How does a small helical protein hold on to a surface that is part grease and part bare backbone? The target here, a polyketide cyclase from Chloroflexi bacterium RBG_16_68_14, poses that problem. One of its helices and a nearby loop display hydrophobic side chains, the adjoining strands offer backbone hydrogen bonds, and charged residues dot the rim.

The target sequence: MPTIPFQTQINAPPEKVFAYVADLQKHPEWSHIEEMKKTSDGAVGVGSTYESRGKNLGMTTTDKIEVTEYQSNQRIGWRSRGGFGMQFNWSFEVQPQGDGTLLIERFEPPSGAIANLIGRFAQKSTVTAIQEGLARIKEKLEESARCLF

The starting design, a 93-residue minibinder: SNIKYTDAELKEQLEQLAHLTKLVIDELKVNPDKADAEQIVREYGEVFKFMKKKTKESGNPKLEKMWEEIFESFIKELKKLGIDTKKLEKEMN

Structure prediction before any mutation:
């Protein structure tokens, strides 16, 4: 499957948007991932590792995550390694847009026979989950800005 | 590349394999496109092949037996559907 970009406009400063989405341990707040734990020491950056746990297609899945790109207040990319040897590449990018932020999420699935098979069952639900996740991120960040008053 | 899994991770993946087998068989039961059905069987065969390699590398006979039971069940279901299993069975020897 090709890389799929999704985006949403958020009424919050780019630095606050990036800080939220780059804290990968917050995934359970906005996605279907049930647990996300940092497994490496130190501040987030290239080489930081995590382990995630969730349910997909009625099955428990555990993924090992490594941050592969990091540009402070701009971009975080990571590789997710799940079952059957599959590897997925994800990223968030933030761009200033007016007084707020354009948040971009990219998903790059693996190619090959195993990925083609899994995609038959999972592609539509993955697209829906990304879109719902972006909406929840927007809601969280815009709610937090209001609570400062 | 050559991912290493713990026995617990392999057991989880074998449970996923069993569940995915049901989804694949259900799809094959209703798929009118014979060429697409054959492609699904080939693609799913690669999942079995991957998991066979990993369970063998573990050296855990309980995990190897789990793989064998799932594969035998898949072959049985394919035969009920009239799907040729000879190539797939040969590849797993």
């Amino acid at each position: 499957m090709p890389t799929i970009p999704f985006q949403t406009q958020i009424n919050a400063p780019p630095e606050k948007v990036f800080a939220y989405v780059a804290d990968l341990q917050k995934h359970p707040e906005w996605s279907h991932i049930e647990e996300m734990k940092k497994t490496s020491d130190g501040a987030v950056g290239v080489g930081s590792t995590y382990e995630s746990r969730g349910k997909n297609l009625g099955m428990t899945t555990t993924d090992k995550i490594e941050v592969t790109e990091y540009q402070s207040n701009q971009r975080i990319g990571w590789r997710s390694r799940g079952g059957f040897g599959m590897q997925f590449n994800w990223s968030f990018e933030v761009q200033p847009q007016g007084d707020g932020t354009l948040l971009i999420e990219r998903f790059e699935p693996p190619s090959g026979a195993i990925a083609n098979l899994i995609g038959r069952f999972a592609q539509k639900s993955t697209v829906t989950a990304i879109q719902e996740g972006l909406a929840r991120i927007k809601e969280k960040l815009e709610e937090s800005a209001r609570c400062l008053f | 590349s050559n991912i290493k899994y713990t026995d617990a991770e392999l057991k989880e993946q074998l449970e996923q394999l069993a569940h995915l087998t049901k989804l694949v068989i259900d799809e094959l039961k209703v798929n009118p496109d014979k060429a697409d059905a054959e492609q699904i069987v080939r693609e799913y065969g690669e999942v079995f092949k991957f998991m066979k390699k990993k369970t063998k590398e573990s050296g855990n006979p309980k995990l190897e037996k789990m793989w064998e039971e799932i594969f035998e069940s898949f072959i049985k279901e394919l035969k009920k559907l009239g799907i040729d299993t000879k190539k797939l069975e040969k590849e797993m020897n």

Every structure and binding outcome here is predicted by computer, not measured. The binder meets the target mainly with its first two helices. Each variant mutates the working design, the best binder so far, and is compared with it.

## Variant 1: positions 13, 40 and 43

With Gln13→Leu, Ile40→Met and Glu43→Lys, predicted affinity decreases sharply. In helix 1, Leu13 cannot make glutamine's hydrogen bond to the backbone of target Phe84. In helix 2, Met40 still rests against the target's Arg120, but Lys43 gives up a salt bridge to that arginine and hydrogen-bonds to target Asn116 instead. Binder Tyr5 and Glu12 also lose backbone hydrogen bonds. The charge reversal is a plausible culprit, though not an isolated one.

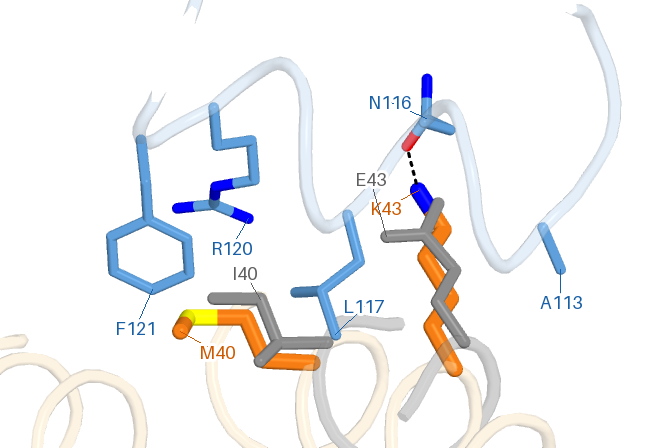
Glu43→Lys and Ile40→Met near Asn116, Leu117 and Arg120, with old side chains gray, new ones orange and target residues blue. The close-ups each come from a single predicted structure, whose polar contacts are dashed; only those that persist from model to model count as bonds in the text.

## Variant 2: positions 12, 20 and 43

Glu12→His, Leu20→His and Glu43→Tyr give a variant that ranks far lower, with no reliable placement on the target. Glu12 had hydrogen-bonded to target Thr62, Leu20 had nestled against target Ile118 and Phe121, and Glu43 had paired with the target's Arg120. A polar histidine probably suits Leu20's greasy surroundings poorly, but any of the three could contribute.

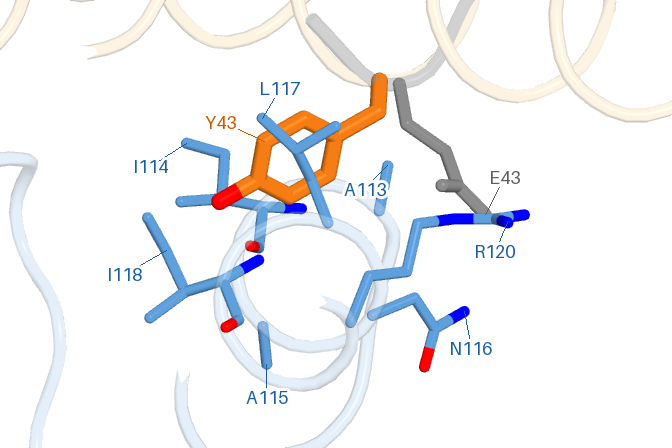
Glu43→Tyr, overlaid on the earlier pose, near target Ala113, Leu117 and Arg120.

## Variant 3: positions 16, 38 and 39

Computed binding goes up with Gln16→Asn, Glu38→Ala and Gln39→Arg. The shorter Asn16 keeps glutamine's contact with target Met59 and its hydrogen bond to the Thr60 backbone, while binder His19 gains a contact with target Gly58. Position 38 has no lasting contact either way, and Arg39 brings a like charge near the target's Arg120. These contacts do little to explain the gain. All three mutations enter the working design.

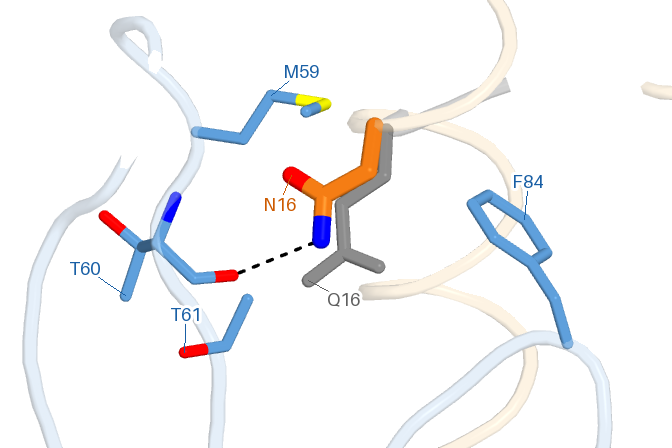
Gln16→Asn beside target Met59, Thr60 and Thr61.

## Variant 4: positions 5, 24 and 47

The combination of Tyr5→Lys, Val24→Leu and Val47→Glu is expected to be a much weaker binder, and its pose is uncertain. Tyr5, in the opening loop, had hydrogen-bonded to the backbone of target Gly82 and Gly85. Val24 had touched target Leu117 and Phe121, and Val47 target Phe84 and Ile114. Burying a carboxylate between those last two is likely to be costly.

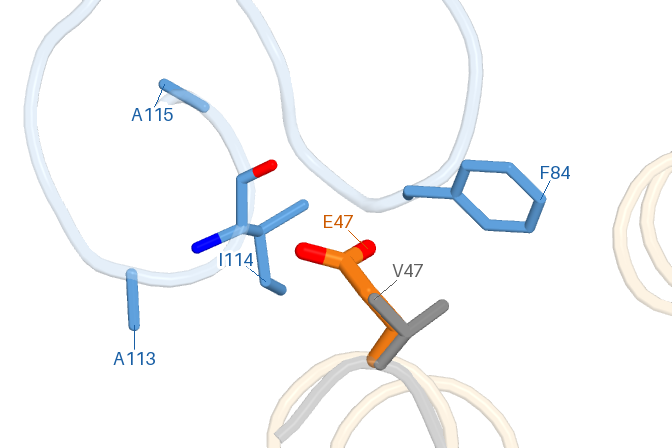
Val47→Glu, overlaid on the earlier pose, near target Phe84 and Ile114.

## Variant 5: positions 44, 47 and 50

Tyr44→Ile, Val47→Asp and Phe50→Trp, all in helix 2, send computed binding far down. Ile44 still meets target Leu117, and Trp50 keeps phenylalanine's partners, target Phe84, Gly85 and Ile114. Asp47, however, loses touch with Phe84, and the binder's opening loop lets go of Gly85. Again, an acid in this hydrophobic spot is a likely liability.

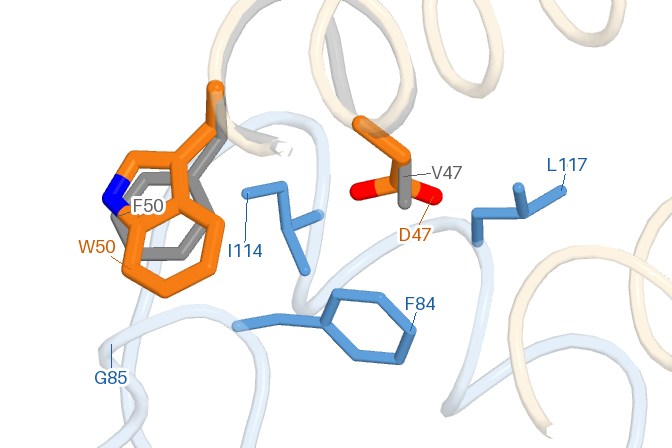
Phe50→Trp and Val47→Asp against target Phe84, Gly85 and Ile114.

## Variant 6: positions 9, 44 and 47

After Glu9→Arg, Tyr44→Phe and Val47→Thr, the design ranks far lower and has no dependable pose. Glu9 had formed a salt bridge with target Lys64, which arginine would repel, although target Glu51 is also close. Phe44 merely removes a hydroxyl from a ring beside target Leu117, whereas Thr47 adds one to a hydrophobic contact. Either the reversed charge or the added polarity could be responsible.

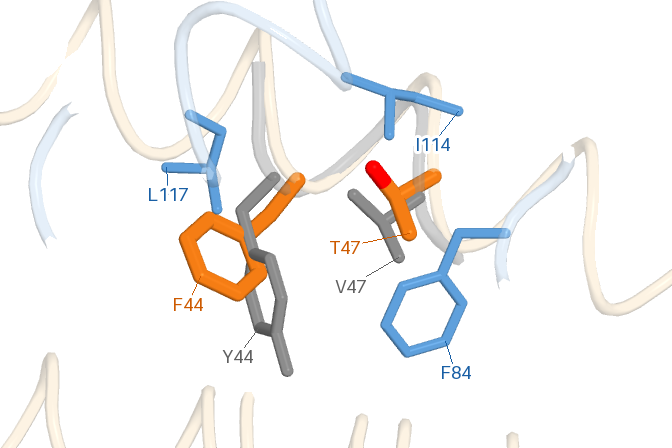
Val47→Thr and Tyr44→Phe, overlaid on the earlier pose, near target Phe84, Ile114 and Leu117.

## Variant 7: positions 23, 24 and 46

Predicted affinity decreases with Leu23→Met, Val24→Ala and Glu46→Ser. Met23 stays on target Phe121, but Ala24 no longer reaches that ring or Leu117, and Ser46 only grazes target Ala113. Binder Glu27 also leaves Phe121, and binder Asp36 loses its salt bridge to target Arg120. Despite some new contacts elsewhere, the smaller side chains seem to leave the target helix less well covered.

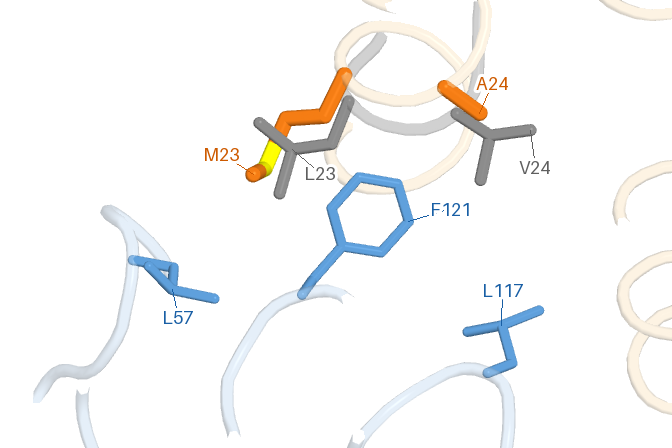
Leu23→Met and Val24→Ala near target Leu57, Leu117 and Phe121.

## Variant 8: positions 9, 16 and 27

Glu9→Arg, Asn16→His and Glu27→Met make for a far lower rank, with no trustworthy complex. These helix 1 positions had supplied the salt bridge to target Lys64, the hydrogen bond to the target's Thr60 backbone and a contact with its Phe121. Arg9 now appears in two variants without a clear pose, which is suggestive but not proof.

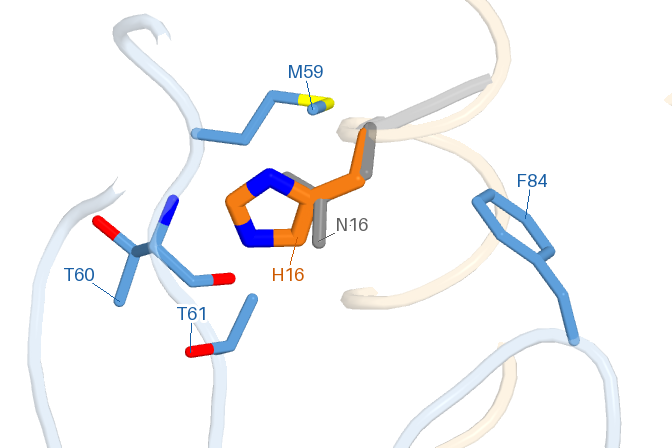
Asn16→His, overlaid on the earlier pose, beside target Met59 and Thr60.

## Variant 9: positions 12, 19 and 50

With Glu12→Leu, His19→Ile and Phe50→Trp, computed binding holds about steady. Leu12 and Ile19 give up hydrogen bonds to target Thr62 and Leu57 but still touch Thr60 and Met59, respectively. Trp50 keeps the old ring's partners. New hydrophobic contacts, binder Leu20 with target Phe84 and binder Leu23 with target Leu57, may offset the losses, which include the opening loop's hold. The working design is unchanged.

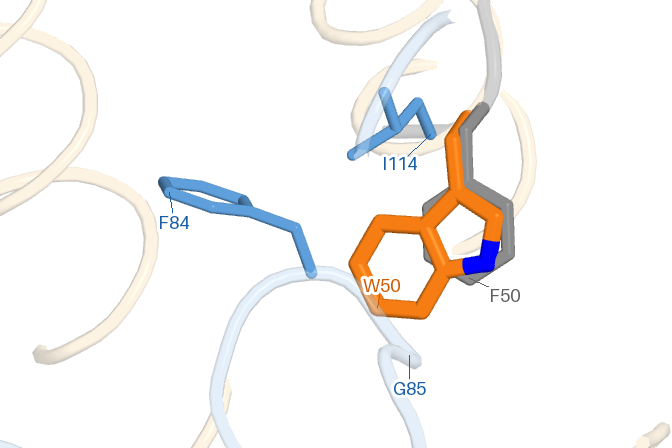
Phe50→Trp beside target Phe84, Gly85 and Ile114.

## Variant 10: positions 19, 43 and 50

His19→Phe, Glu43→Gly and Phe50→Trp are expected to make a much weaker binder. Phe19 keeps target Met59 but loses the hydrogen bond to the Leu57 backbone. Trp50 shifts from target Ile114 toward Gly83, and Gly43 all but abandons glutamate's packing against target Ala113 and Leu117. Since the previous variant tolerated Trp50 and a nonpolar residue at 19, suspicion falls on the glycine, which also tends to destabilize helices.

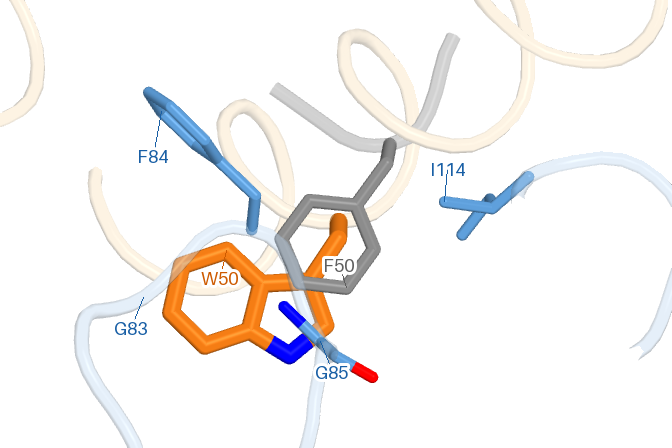
Phe50→Trp among target Gly83, Phe84, Gly85 and Ile114.

## Variant 11: positions 12, 17 and 46

The variant carrying Glu12→Asp, Leu17→Ile and Glu46→Thr ranks lower. Asp12 seems too short for glutamate's hydrogen bonds to target Thr62, and only brushes Thr60. Ile17 stays on target Phe84, while Thr46 keeps target Ala113 and adds Ile114. The lost hydrogen bonds are the most visible change, but isoleucine and threonine, both branched near the backbone, may also suit their helices less well.

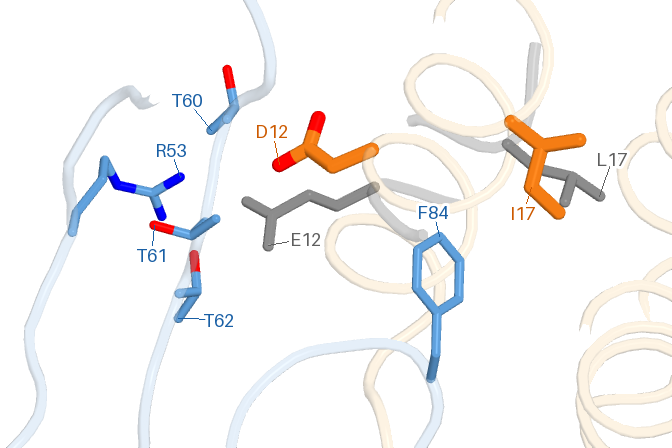
Glu12→Asp and Leu17→Ile near target Thr60, Thr62 and Phe84.

## Variant 12: positions 44, 50 and 74

Predicted affinity increases with Tyr44→His, Phe50→Tyr and Phe74→Tyr. His44 remains against target Leu117, and position 74, in helix 3, makes no persistent target contact before or after. Tyr50 preserves the ring's packing and adds a hydrogen bond to the backbone of target Gly85, while binder Tyr5 loses its bond to target Gly82. The new bond is an appealing explanation, but the mutations arrive together, and all three join the working design.

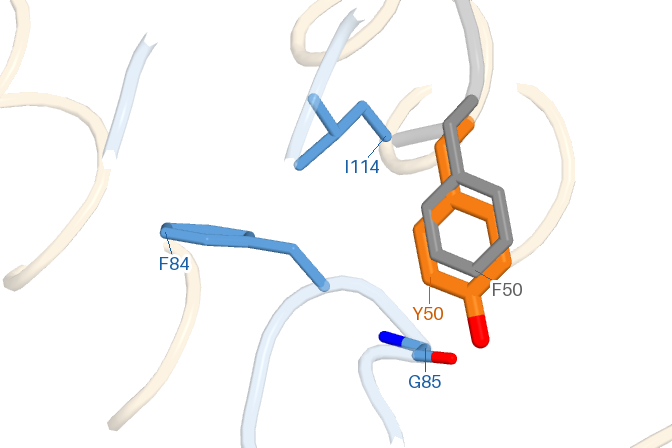
Phe50→Tyr against target Phe84, Gly85 and Ile114.

## Variant 13: positions 20, 39 and 50

Computed binding goes down steeply with Leu20→Phe, Arg39→Leu and Tyr50→Pro. The bulkier Phe20 trades target Ile118 for Met59 and Phe84, and Leu39 drops out of contact with target Arg120. Pro50 forfeits all of tyrosine's contacts and probably distorts helix 2. Binder Gln13 and Val24 lose interactions too, suggesting a wider disturbance.

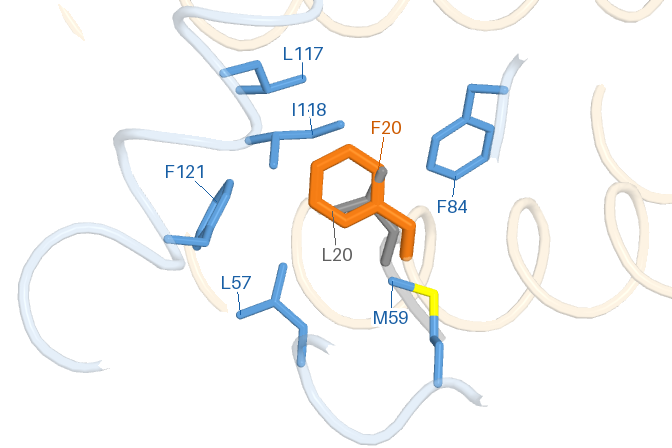
Leu20→Phe among target Met59, Phe84, Leu117, Ile118 and Phe121.

## Variant 14: positions 5, 9 and 12

Tyr5→Met, Glu9→Leu and Glu12→Asp leave the rank about the same, and none is kept. Tyr5, by now only skimming the target, gives way to a methionine with no regular contact. Leu9 swaps the salt bridge to target Lys64 for packing on Thr62, and escapes the like charge of target Glu51. Asp12 disengages. Neither glutamate's polar contacts appear essential, so Asp12 may not explain variant 11 by itself.

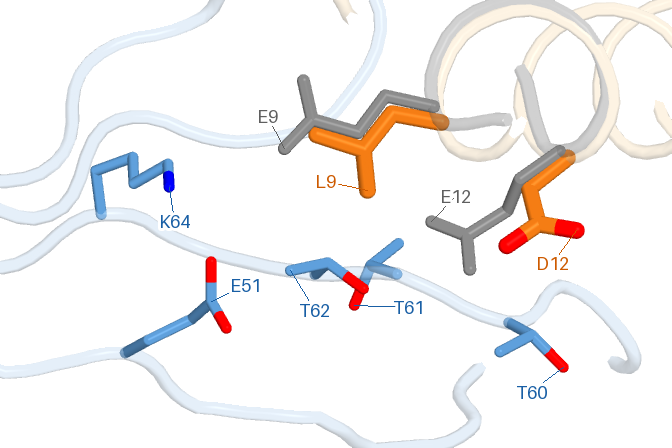
Glu12→Asp and Glu9→Leu near target Glu51, Thr62 and Lys64.

## Variant 15: positions 17, 23 and 50

Predicted affinity is essentially unchanged by Leu17→Glu, Leu23→Ile and Tyr50→Phe, so the working design stands. Glu17 still touches target Phe84, and Ile23 target Phe121. Phe50 keeps its packing but loses the hydrogen bond to target Gly85, as binder Tyr5 regains its bond to target Gly82. That exchange may balance out, and it cautions against crediting variant 12 to the hydroxyl alone.

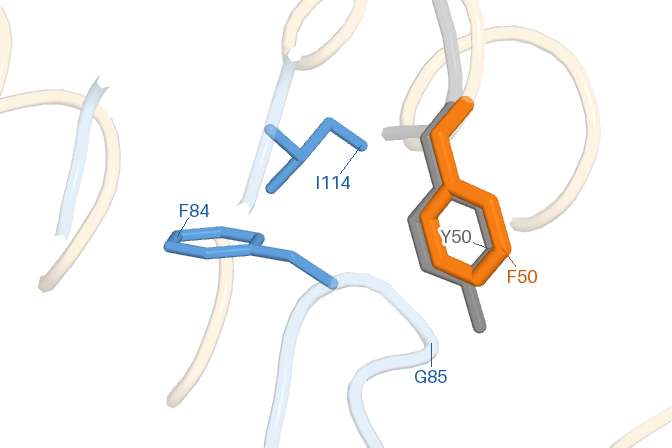
Tyr50→Phe beside target Phe84, Gly85 and Ile114.

## Variant 16: positions 13, 31 and 39

Gln13→Leu, Asn31→Ser and Arg39→Ile yield a design expected to bind about equally well, and are not adopted. Leu13 again loses the hydrogen bond to target Phe84. Ser31, in a loop, gives up a faint contact with target Arg120, and Ile39 removes the like charge beside it. That arginine switches its salt bridge from binder Glu27 to Glu43, while binder Glu12 pairs with target Arg53. Leu13's tolerance here hints that variant 1 suffered more from its other mutations.

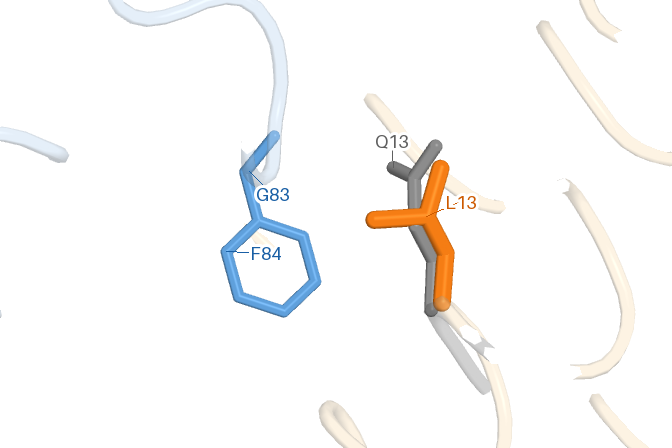
Gln13→Leu near target Gly83 and Phe84.

## What this target wants

The best design overall is variant 12, which carries Gln16→Asn, Glu38→Ala, Gln39→Arg, Tyr44→His, Phe50→Tyr and Phe74→Tyr. It ranks far higher than the start, with a confidently predicted interface.

Its sequence: SNIKYTDAELKEQLENLAHLTKLVIDELKVNPDKADAARIVREHGEVFKYMKKKTKESGNPKLEKMWEEIFESYIKELKKLGIDTKKLEKEMN

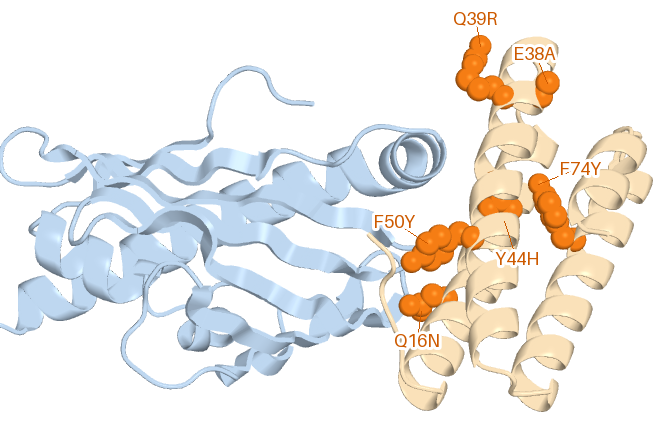
The final complex, with the target pale blue, the binder pale orange and side chains that differ from the start as orange spheres.

Because mutations came in threes, these lessons are inferences. The predictions favor a hydrophobic center, with binder Leu20, Val24 and an aliphatic residue at 23 covering target Leu117, Ile118 and Phe121. They favor Val47 and an aromatic ring at 50, tyrosine or phenylalanine, against target Phe84 and Ile114.

Around that center, the predictions favor keeping binder Asn16 on the target's Thr60 backbone, Glu43 and Glu46 along its helix, and acids such as Glu27 and Asp36 near its Arg120. Binder positions 5, 12, 13, 17, 19 and 39 look more forgiving, as each changes in some variant with no net predicted cost.

The choices to avoid are those seen only in lower-ranking variants: polar or acidic residues at binder position 47, histidine or phenylalanine at 20, alanine or leucine at 24, proline at 50, arginine at 9, and lysine, tyrosine or glycine in place of Glu43.